Mutating a minibinder against a Hypericibacter PAS domain

A threonine on a helix of the target, a PAS domain-containing protein from Hypericibacter, offered both its side chain and its backbone for hydrogen bonding to a 92-residue minibinder. Nobody measured binding here, and every structure and outcome came from computational prediction.

The target sequence was: MARDADTRLVEFRQRLGGKDQRTLLDYWQAKRGARPMPSRADIDPAELVPLLSNLMLVDVVEGGARFRFRLVGTRVARASGEDRTGRFFDEYAFFRAYPSVTEQYRQVVASGEPMLATEIFFNREHGTAYDVERLLLPLGREEGQTDMLLAHFRFMRGPFSRE

The starting binder was: MSEEFKKLYKDVVEKFYEYKKEFEEKGMLGSIDEPVQLFDLVVAKFNLKIDFEEEDSIEKQELVKSVVKSLLLDYAEENGLDKEEFLELILN

Predicted complex (target, then binder):
């Protein structure tokens, strides 16, 4: 028999390497209540102030064929070398070089479940590599269908690491 | 600037001072990192409200950031903070 959703989240939570990511997952879980995921309207940035600089919000556009930067926290923007808010993933060479990144967002849209992803990114402006762990959380407006993702970037090595 | 953009400008200024007051009451404006948190907060609140499908959505997003940056530079001057260091944290 399949395990229930709460048991899966407890096990998922145990895989998170950072306190801020566990705090964000707990927030997300509280906001969703009995639904598969929270809506955009359930998320209040004023409740997440210590986390905001490491957060990103992403619009799901054209049923997941495209993703648009809705919000890029200042540390995320600085790590990538620019604030890409309002633009689409497919406008940037980075996503062509790392097609698995866009695919991870699509996987969260399809599953409607949180995902933990780890990548090494190269910041061309600074010439440095970053070991980044991303927590990807789906948000849905209607019937539990994902229309936005809330992402947290945990920088594990490099100039933006807290650990 | 259109009436719609004038209203957005005024709303951003009002929300900025609302959160700035809350930060001050909590003792949160004593370091360079805390004004960066205020920038991220105000931008987040407005980006969640802006209709990104509209033709002028990018212009609205840039207005929000520009207004908040301007208000934070005023804050830095009022409090003797290093404007250049602050701008480097939120530039882009």
């Amino acid at each position: 028999m399949a395990r229930d959703a709460d048991t899966r989240l407890v096990e998922f939570r145990q895989r998170l390497g950072g306190k801020d990511q566990r705090t964000l997952l707990d927030y997300w879980q509280a906001k969703r209540g009995a639904r598969p995921m929270p809506s955009r309207a359930d998320i209040d940035p004023a409740e997440l102030v210590p986390l905001l600089s490491n957060l990103m919000l992403v619009d799901v556009v054209e049923g997941g064929a495209r993703f648009r930067f809705r919000l890029v926290g200042t540390r995320v923007a600085r790590a990538s070398g620019e604030d890409r808010t309002g633009r689409f993933f497919d406008e940037y060479a980075f996503f062509r070089a790392y097609p698995s990144v866009t695919e991870q967002y699509r996987q969260v849209v399809a599953s409607g479940e949180p995902m933990l992803a780890t990548e090494i990114f190269f910041n061309r402006e600074h010439g440095t590599a970053y070991d980044v762990e991303r927590l990807l959380l789906p948000l849905g407006r209607e019937e539990g269908q994902t229309d936005m993702l809330l992402a947290h970037f945990r920088f594990m090595r490099g100039p933006f690491s807290r650990e | 600037m259109s009436e719609e953009f004038k209203k957005l400008y005024k709303d951003v200024v009002e929300k900025f001072y609302e959160y700035k007051k809350e930060f001050e009451e909590k003792g949160m404006l004593g370091s360079i990192d805390e004004p960066v948190q205020l920038f991220d907060l105000v931008v987040a609140k407005f980006n969640l409200k802006i209709d990104f499908e509209e033709e002028d959505s990018i212009e609205k997003q840039e207005l929000v950031k520009s207004v908040v940056k301007s208000l934070l530079l005023d804050y830095a001057e009022e409090n003797g903070l290093d404007k250049e260091e602050f701008l480097e944290l939120i530039l882009n």

That threonine was Thr74. The binder's second helix lay against it and a nonpolar target patch including Pro45, Val49 and Leu52, while the following loop met the target's Arg70. Each mutant was made from, and compared with, the best binder so far, the working design. All mutations were in the binder.

The mutant p.Phe23Ile/p.Lys45Arg/p.Glu53Arg was predicted to bind worse. Lys45 had paired with the target's Asp44 and rested on Pro45, and Glu53 had paired with its Arg68. Neither new arginine held a steady contact, and Ile23 lost a faint touch on the target's Val49. Lost charge pairing may have mattered, although the mutations were not separated.

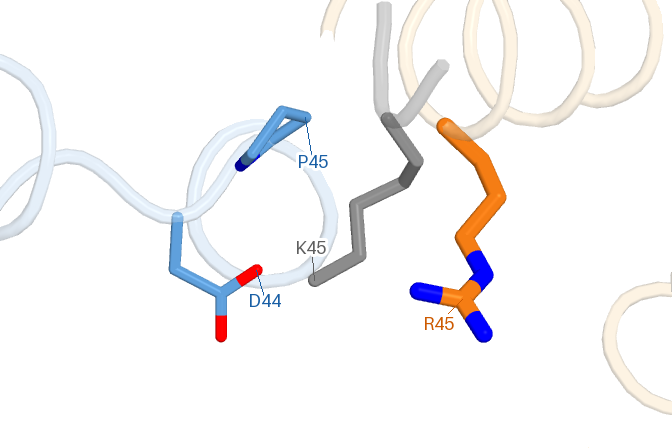
The binder's p.Lys45Arg beside target Asp44 and Pro45, with the old side chain gray, the new one orange and target residues blue. Each close-up shows one of several predicted models, with close polar atoms joined by dashes; the text goes by what most predictions agree on, which may be fewer bonds.

Next, p.Gln37Val/p.Phe52Gln/p.Gln61His was strongly disfavored by the calculation. Val37 still met the target's Val49, and His61 exchanged a hydrogen bond to its Gly86 backbone for packing on Thr85. Phe52 had spread across the target's Arg68, Arg70, Thr85 and Gly86, whereas glutamine reached only Arg70.

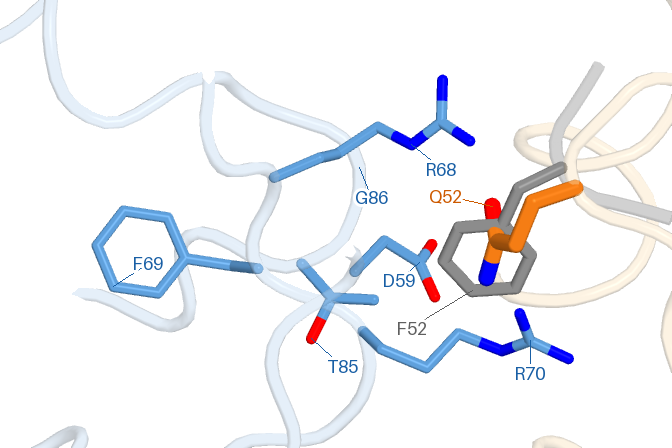
The p.Phe52Gln mutation with target Arg68, Arg70, Thr85 and Gly86.

The combination p.Asp40Tyr/p.Ala44Glu/p.Ile58Ser was a far poorer predicted binder, and it could not be placed reliably on the target. Asp40 had hydrogen bonded to the target's Thr74 and lain against Leu52 and Ser53. Ala44 had nestled against target Pro45 and Leu71, while Ile58 had only grazed the surface. A bulky ring or a newly buried charge could each have spoiled the fit.

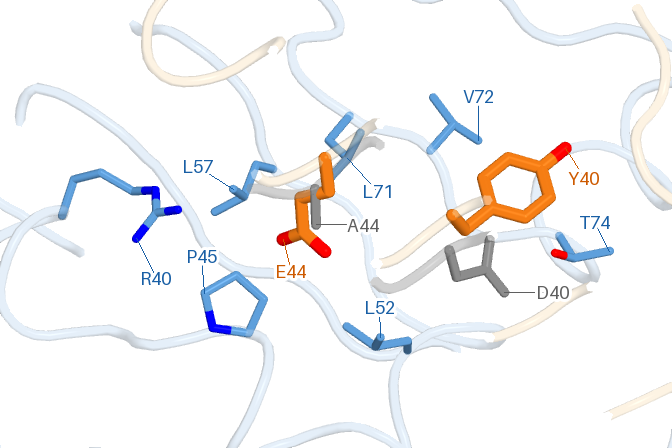
The p.Asp40Tyr/p.Ala44Glu mutations among target Pro45, Leu52, Leu71 and Thr74.

In the loop, p.Ile50Val was predicted to be neutral and was not kept. This position hydrogen bonded to the target's Arg70 through its own backbone, which valine did too, so the shorter side chain apparently cost little.

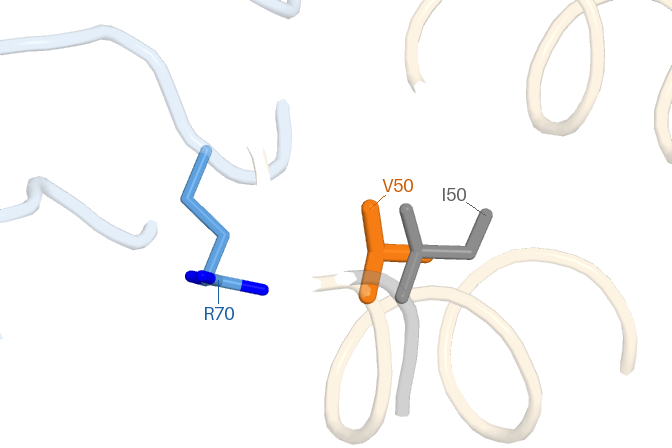
The p.Ile50Val mutation next to target Arg70.

For p.Asp40Arg/p.Leu48Ile/p.Asn92Lys, the prediction was much weaker binding, with no trustworthy arrangement of the complex. Leu48 had touched the target's Arg40, Pro45 and Leu57, and Asn92 had had no steady partner. Replacing the short, acidic Asp40 with a long cation plausibly disrupted the bonds to target Thr74, but its share was unknown.

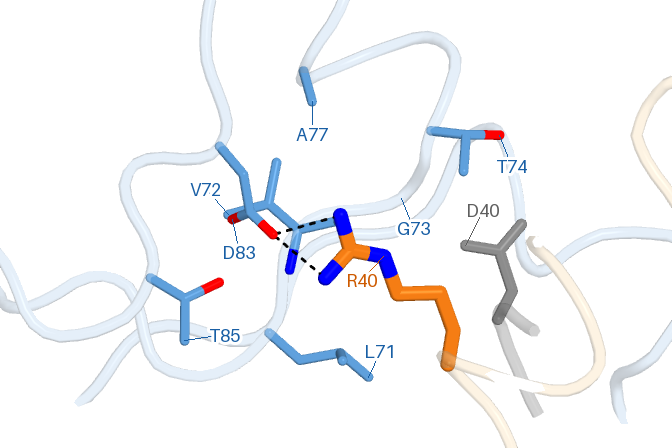
The p.Asp40Arg mutation near target Leu71, Gly73 and Thr74.

The mutation p.Phe39Tyr was predicted to be beneficial, and this mutant became the working design. Both rings packed against the target's Thr74, and the binder's Tyr19 now reached target Ala46. A hydroxyl may suit a ring at a partly exposed edge, though no new hydrogen bond to the target explained the gain.

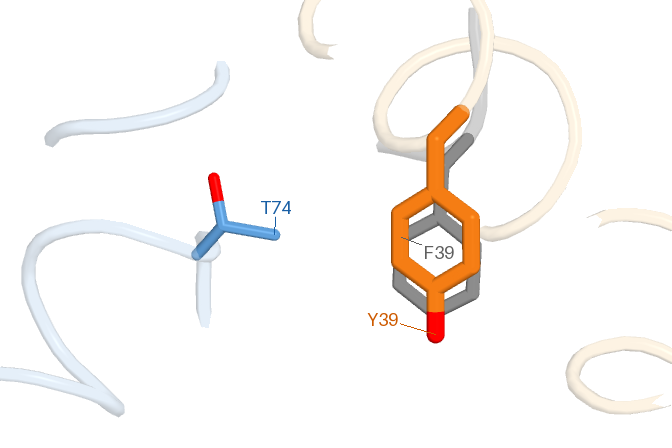
The p.Phe39Tyr mutation beside target Thr74.

On its own, p.Phe52Gln was predicted to be highly deleterious. Glutamine again kept the target's Arg70 but gave up Arg68, Thr85 and Gly86, and the binder's Tyr19 left target Ala46. A flat aromatic ring can lie along arginine side chains and cover neighboring backbone, which a narrow, polar amide probably could not match.

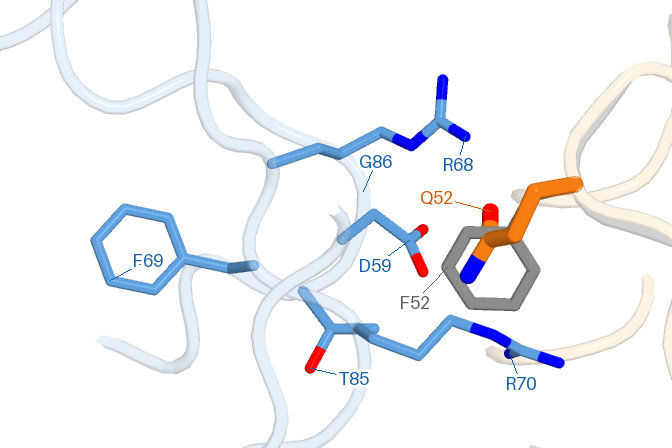
The p.Phe52Gln mutation against target Arg68, Arg70, Thr85 and Gly86.

The calculation heavily disfavored p.Leu41Asn/p.Lys49Gly/p.Phe52Lys and gave it no dependable binding position. Leu41 had covered the target's Pro45, Ala46, Val49 and Leu52, a nonpolar surface ill suited to asparagine. Lys49 had made no steady contact. Lysine at 52 removed the ring and brought positive charge toward target arginines, so there was more than one likely cause.

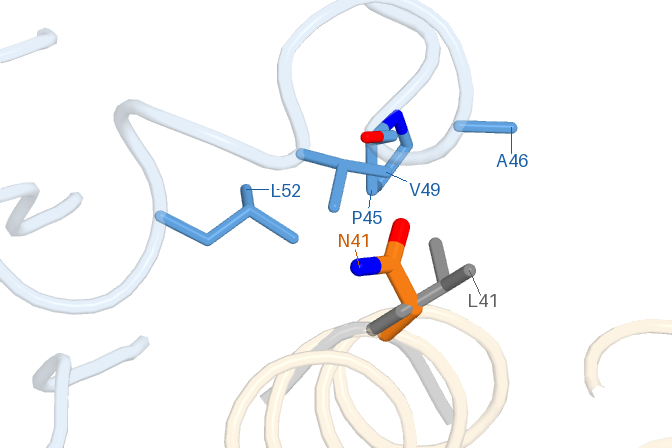
The p.Leu41Asn mutation, overlaid on the earlier design's pose, with target Pro45, Ala46, Val49 and Leu52.

With p.Asp33Glu, predicted binding was essentially unchanged, and the working design stayed. Neither acid made lasting contact with the target.

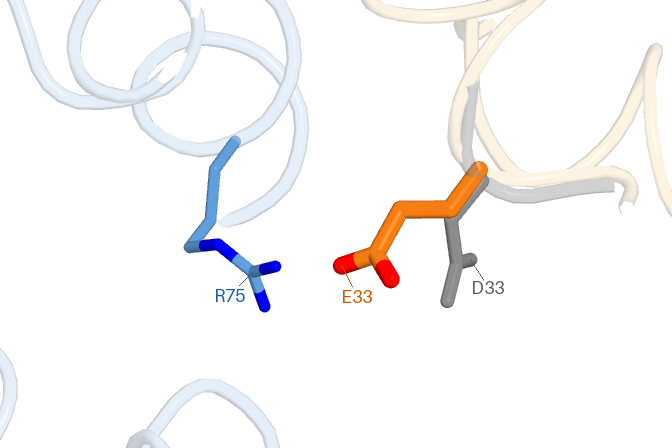
The p.Asp33Glu mutation near target Arg75.

The mutant p.Leu48Ser was predicted to bind about as well as the working design and was set aside. Leucine had packed on the target's Pro45 and Leu57, whereas serine only brushed Arg40 and Arg70. The binder's Tyr19 and Val36 lost contacts too, but its Asn47 gained a hydrogen bond to target Arg40, perhaps in compensation.

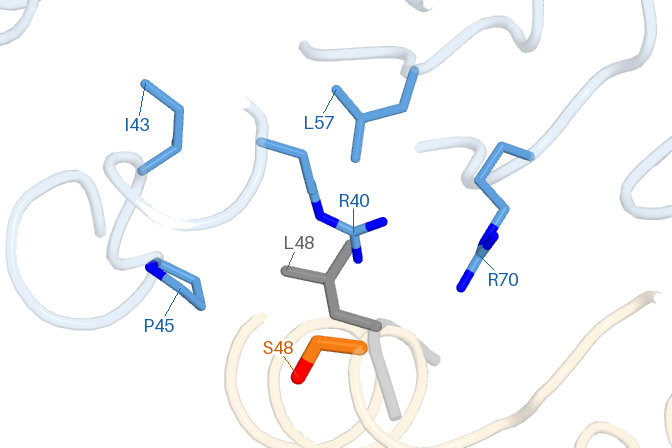
The p.Leu48Ser mutation among target Arg40, Pro45, Leu57 and Arg70.

Then p.Lys49Ser/p.Gln61Asn/p.Ser70Glu was favored by the calculation, and all three mutations were carried forward. Binder positions 49 and 70 had no steady contact before or after, and 61 still just grazed the target's Thr85. The binder's Asn47 gained packing on target Arg70, while Phe52 lost Arg68 and Gly86. A more negative binder might suit this arginine-rich site, but the contacts singled out no mutation.

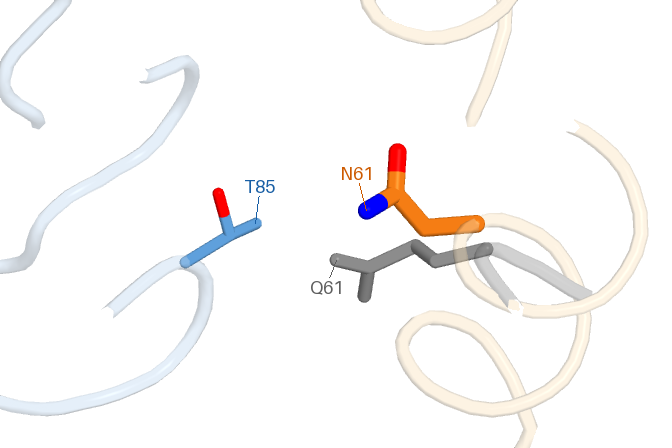
The p.Gln61Asn mutation beside target Thr85.

The mutation p.Ala44His was predicted to weaken binding. Histidine retained alanine's contacts with the target's Pro45 and Leu71 and added Leu52, yet the binder's Ile90 came away from target Thr74. Touching more was no advantage, probably because the larger, more polar side chain fitted this snug nonpolar spot poorly.

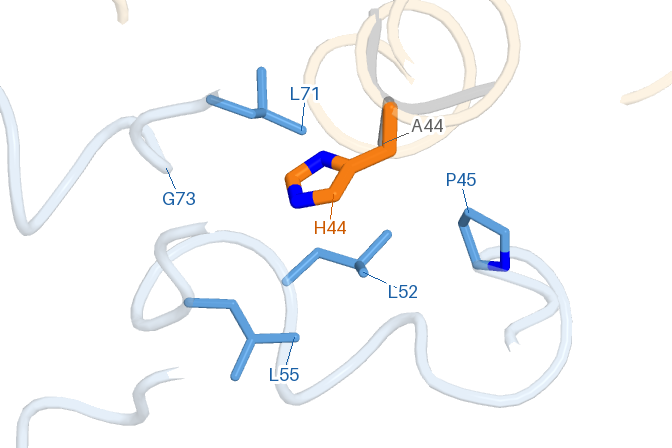
The p.Ala44His mutation among target Pro45, Leu52 and Leu71.

The mutant p.Pro35Val was a better predicted binder and became the working design. Neither residue held a contact with the target, but the binder's Phe23 now packed on target Val49. Proline lacks a backbone amide hydrogen, so replacing it may have let the second helix settle differently.

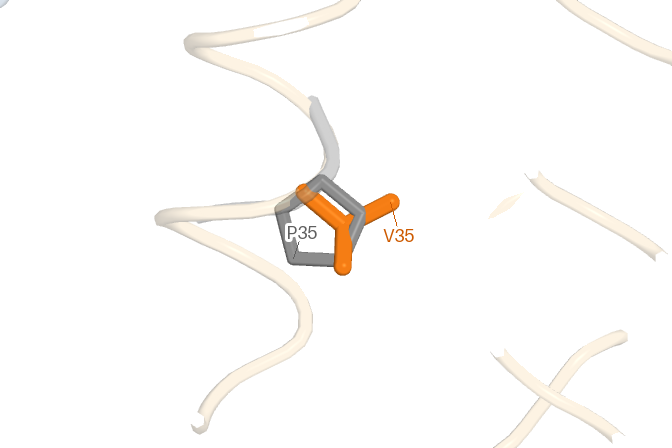
The p.Pro35Val mutation, with no target residue close enough to be drawn.

In the fourth helix, p.Leu89Val was predicted to be neutral and was not adopted. Leucine had rested on the target's Arg78, while valine only skimmed Arg78 and Thr74, suggesting that this packing contributed little.

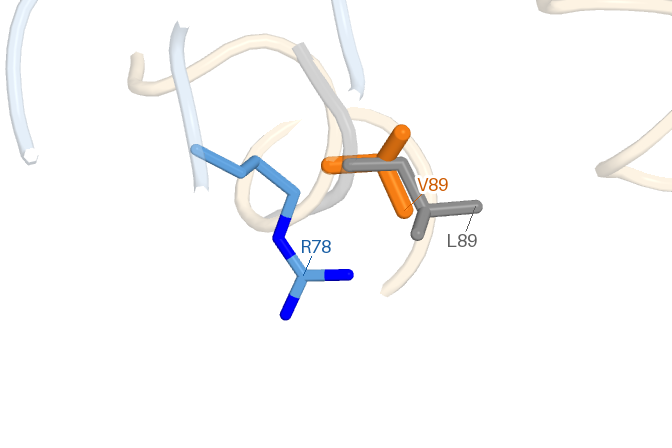
The p.Leu89Val mutation near target Arg78.

The calculation neither favored nor disfavored p.Lys21Glu/p.Lys45Tyr/p.Leu89Glu, so the working design stood. Position 21 stayed out of contact. Tyr45 gave up the salt bridge to target Asp44 and most of the contact with Pro45, while Glu89 formed a salt bridge with target Arg78. The binder's Asn47 loosened its hold on target Arg70, and Phe52 regained Arg68 and Gly86. Gains and losses may have canceled.

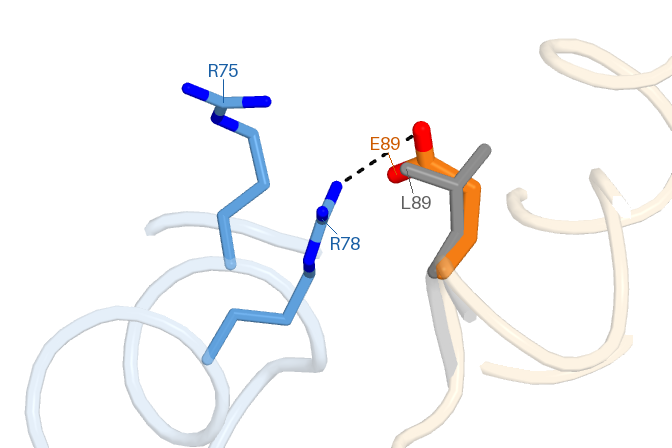
The p.Leu89Glu mutation with target Arg75 and Arg78.

Predicted binding also held level with p.Phe16Tyr, which was not retained. Neither ring, in the binder's first helix, engaged the target.

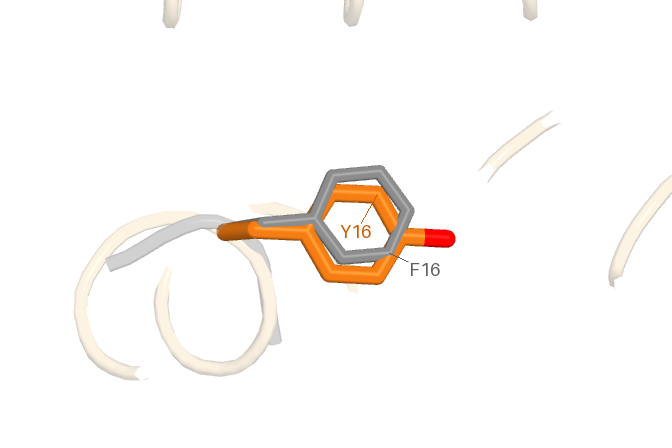
The p.Phe16Tyr mutation, with no target residue near enough to show.

The mutant p.Asp40Gly/p.Val43Met/p.Leu89Val was predicted to bind far worse. Glycine lost the hydrogen bonds to the target's Thr74 and only brushed Leu52, and the binder's Lys45 left target Asp44 and Pro45. Met43, like valine, merely grazed target Leu71, and Val89 again skimmed Thr74 and Arg78. Since p.Leu89Val alone had been neutral, losing Asp40 was the likeliest cause, although Met43 could not be excluded.

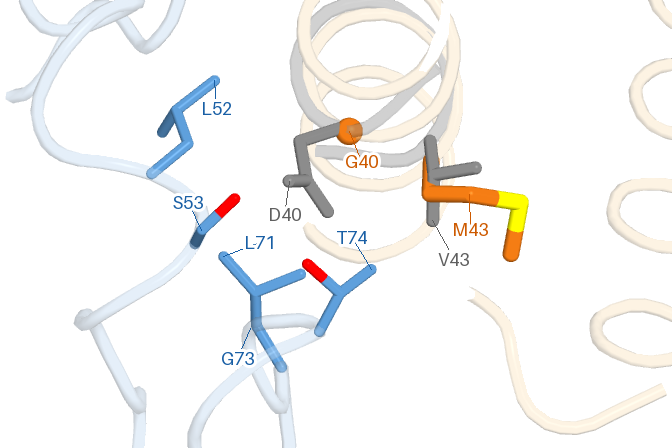
The p.Asp40Gly/p.Val43Met mutations with target Leu52, Ser53, Leu71 and Thr74.

The best design overall carried p.Pro35Val/p.Phe39Tyr/p.Lys49Ser/p.Gln61Asn/p.Ser70Glu. It was predicted to bind far better than the starting binder, with a confidently modeled interface.

Its sequence was: MSEEFKKLYKDVVEKFYEYKKEFEEKGMLGSIDEVVQLYDLVVAKFNLSIDFEEEDSIEKNELVKSVVKELLLDYAEENGLDKEEFLELILN

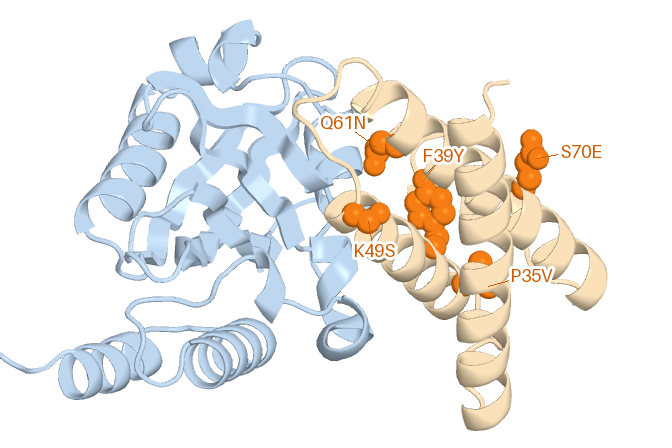
The final complex, with the target pale blue, the binder pale orange and side chains that differ from the start as orange spheres.

For this target, the predictions favored an aromatic ring at binder position 52, over target Arg70 and Thr85, and a small side chain at 44, against target Pro45 and Leu71. They also supported keeping Asp40 to hydrogen bond with target Thr74 and a hydrophobic Leu41 on the patch around target Val49, although neither was mutated alone. Binder residues 47 and 50 held target Arg70 largely through backbone bonds, and positions 48, 50 and 89 tolerated smaller side chains.

Around that core, the calculation preferred tyrosine to phenylalanine at 39, valine to proline at 35, and Ser49, Asn61 and Glu70 as a group. It argued against glutamine at 52 and histidine at 44 and, less directly, against giving up Asp40, making position 41 polar or facing the target's arginines with positive charge.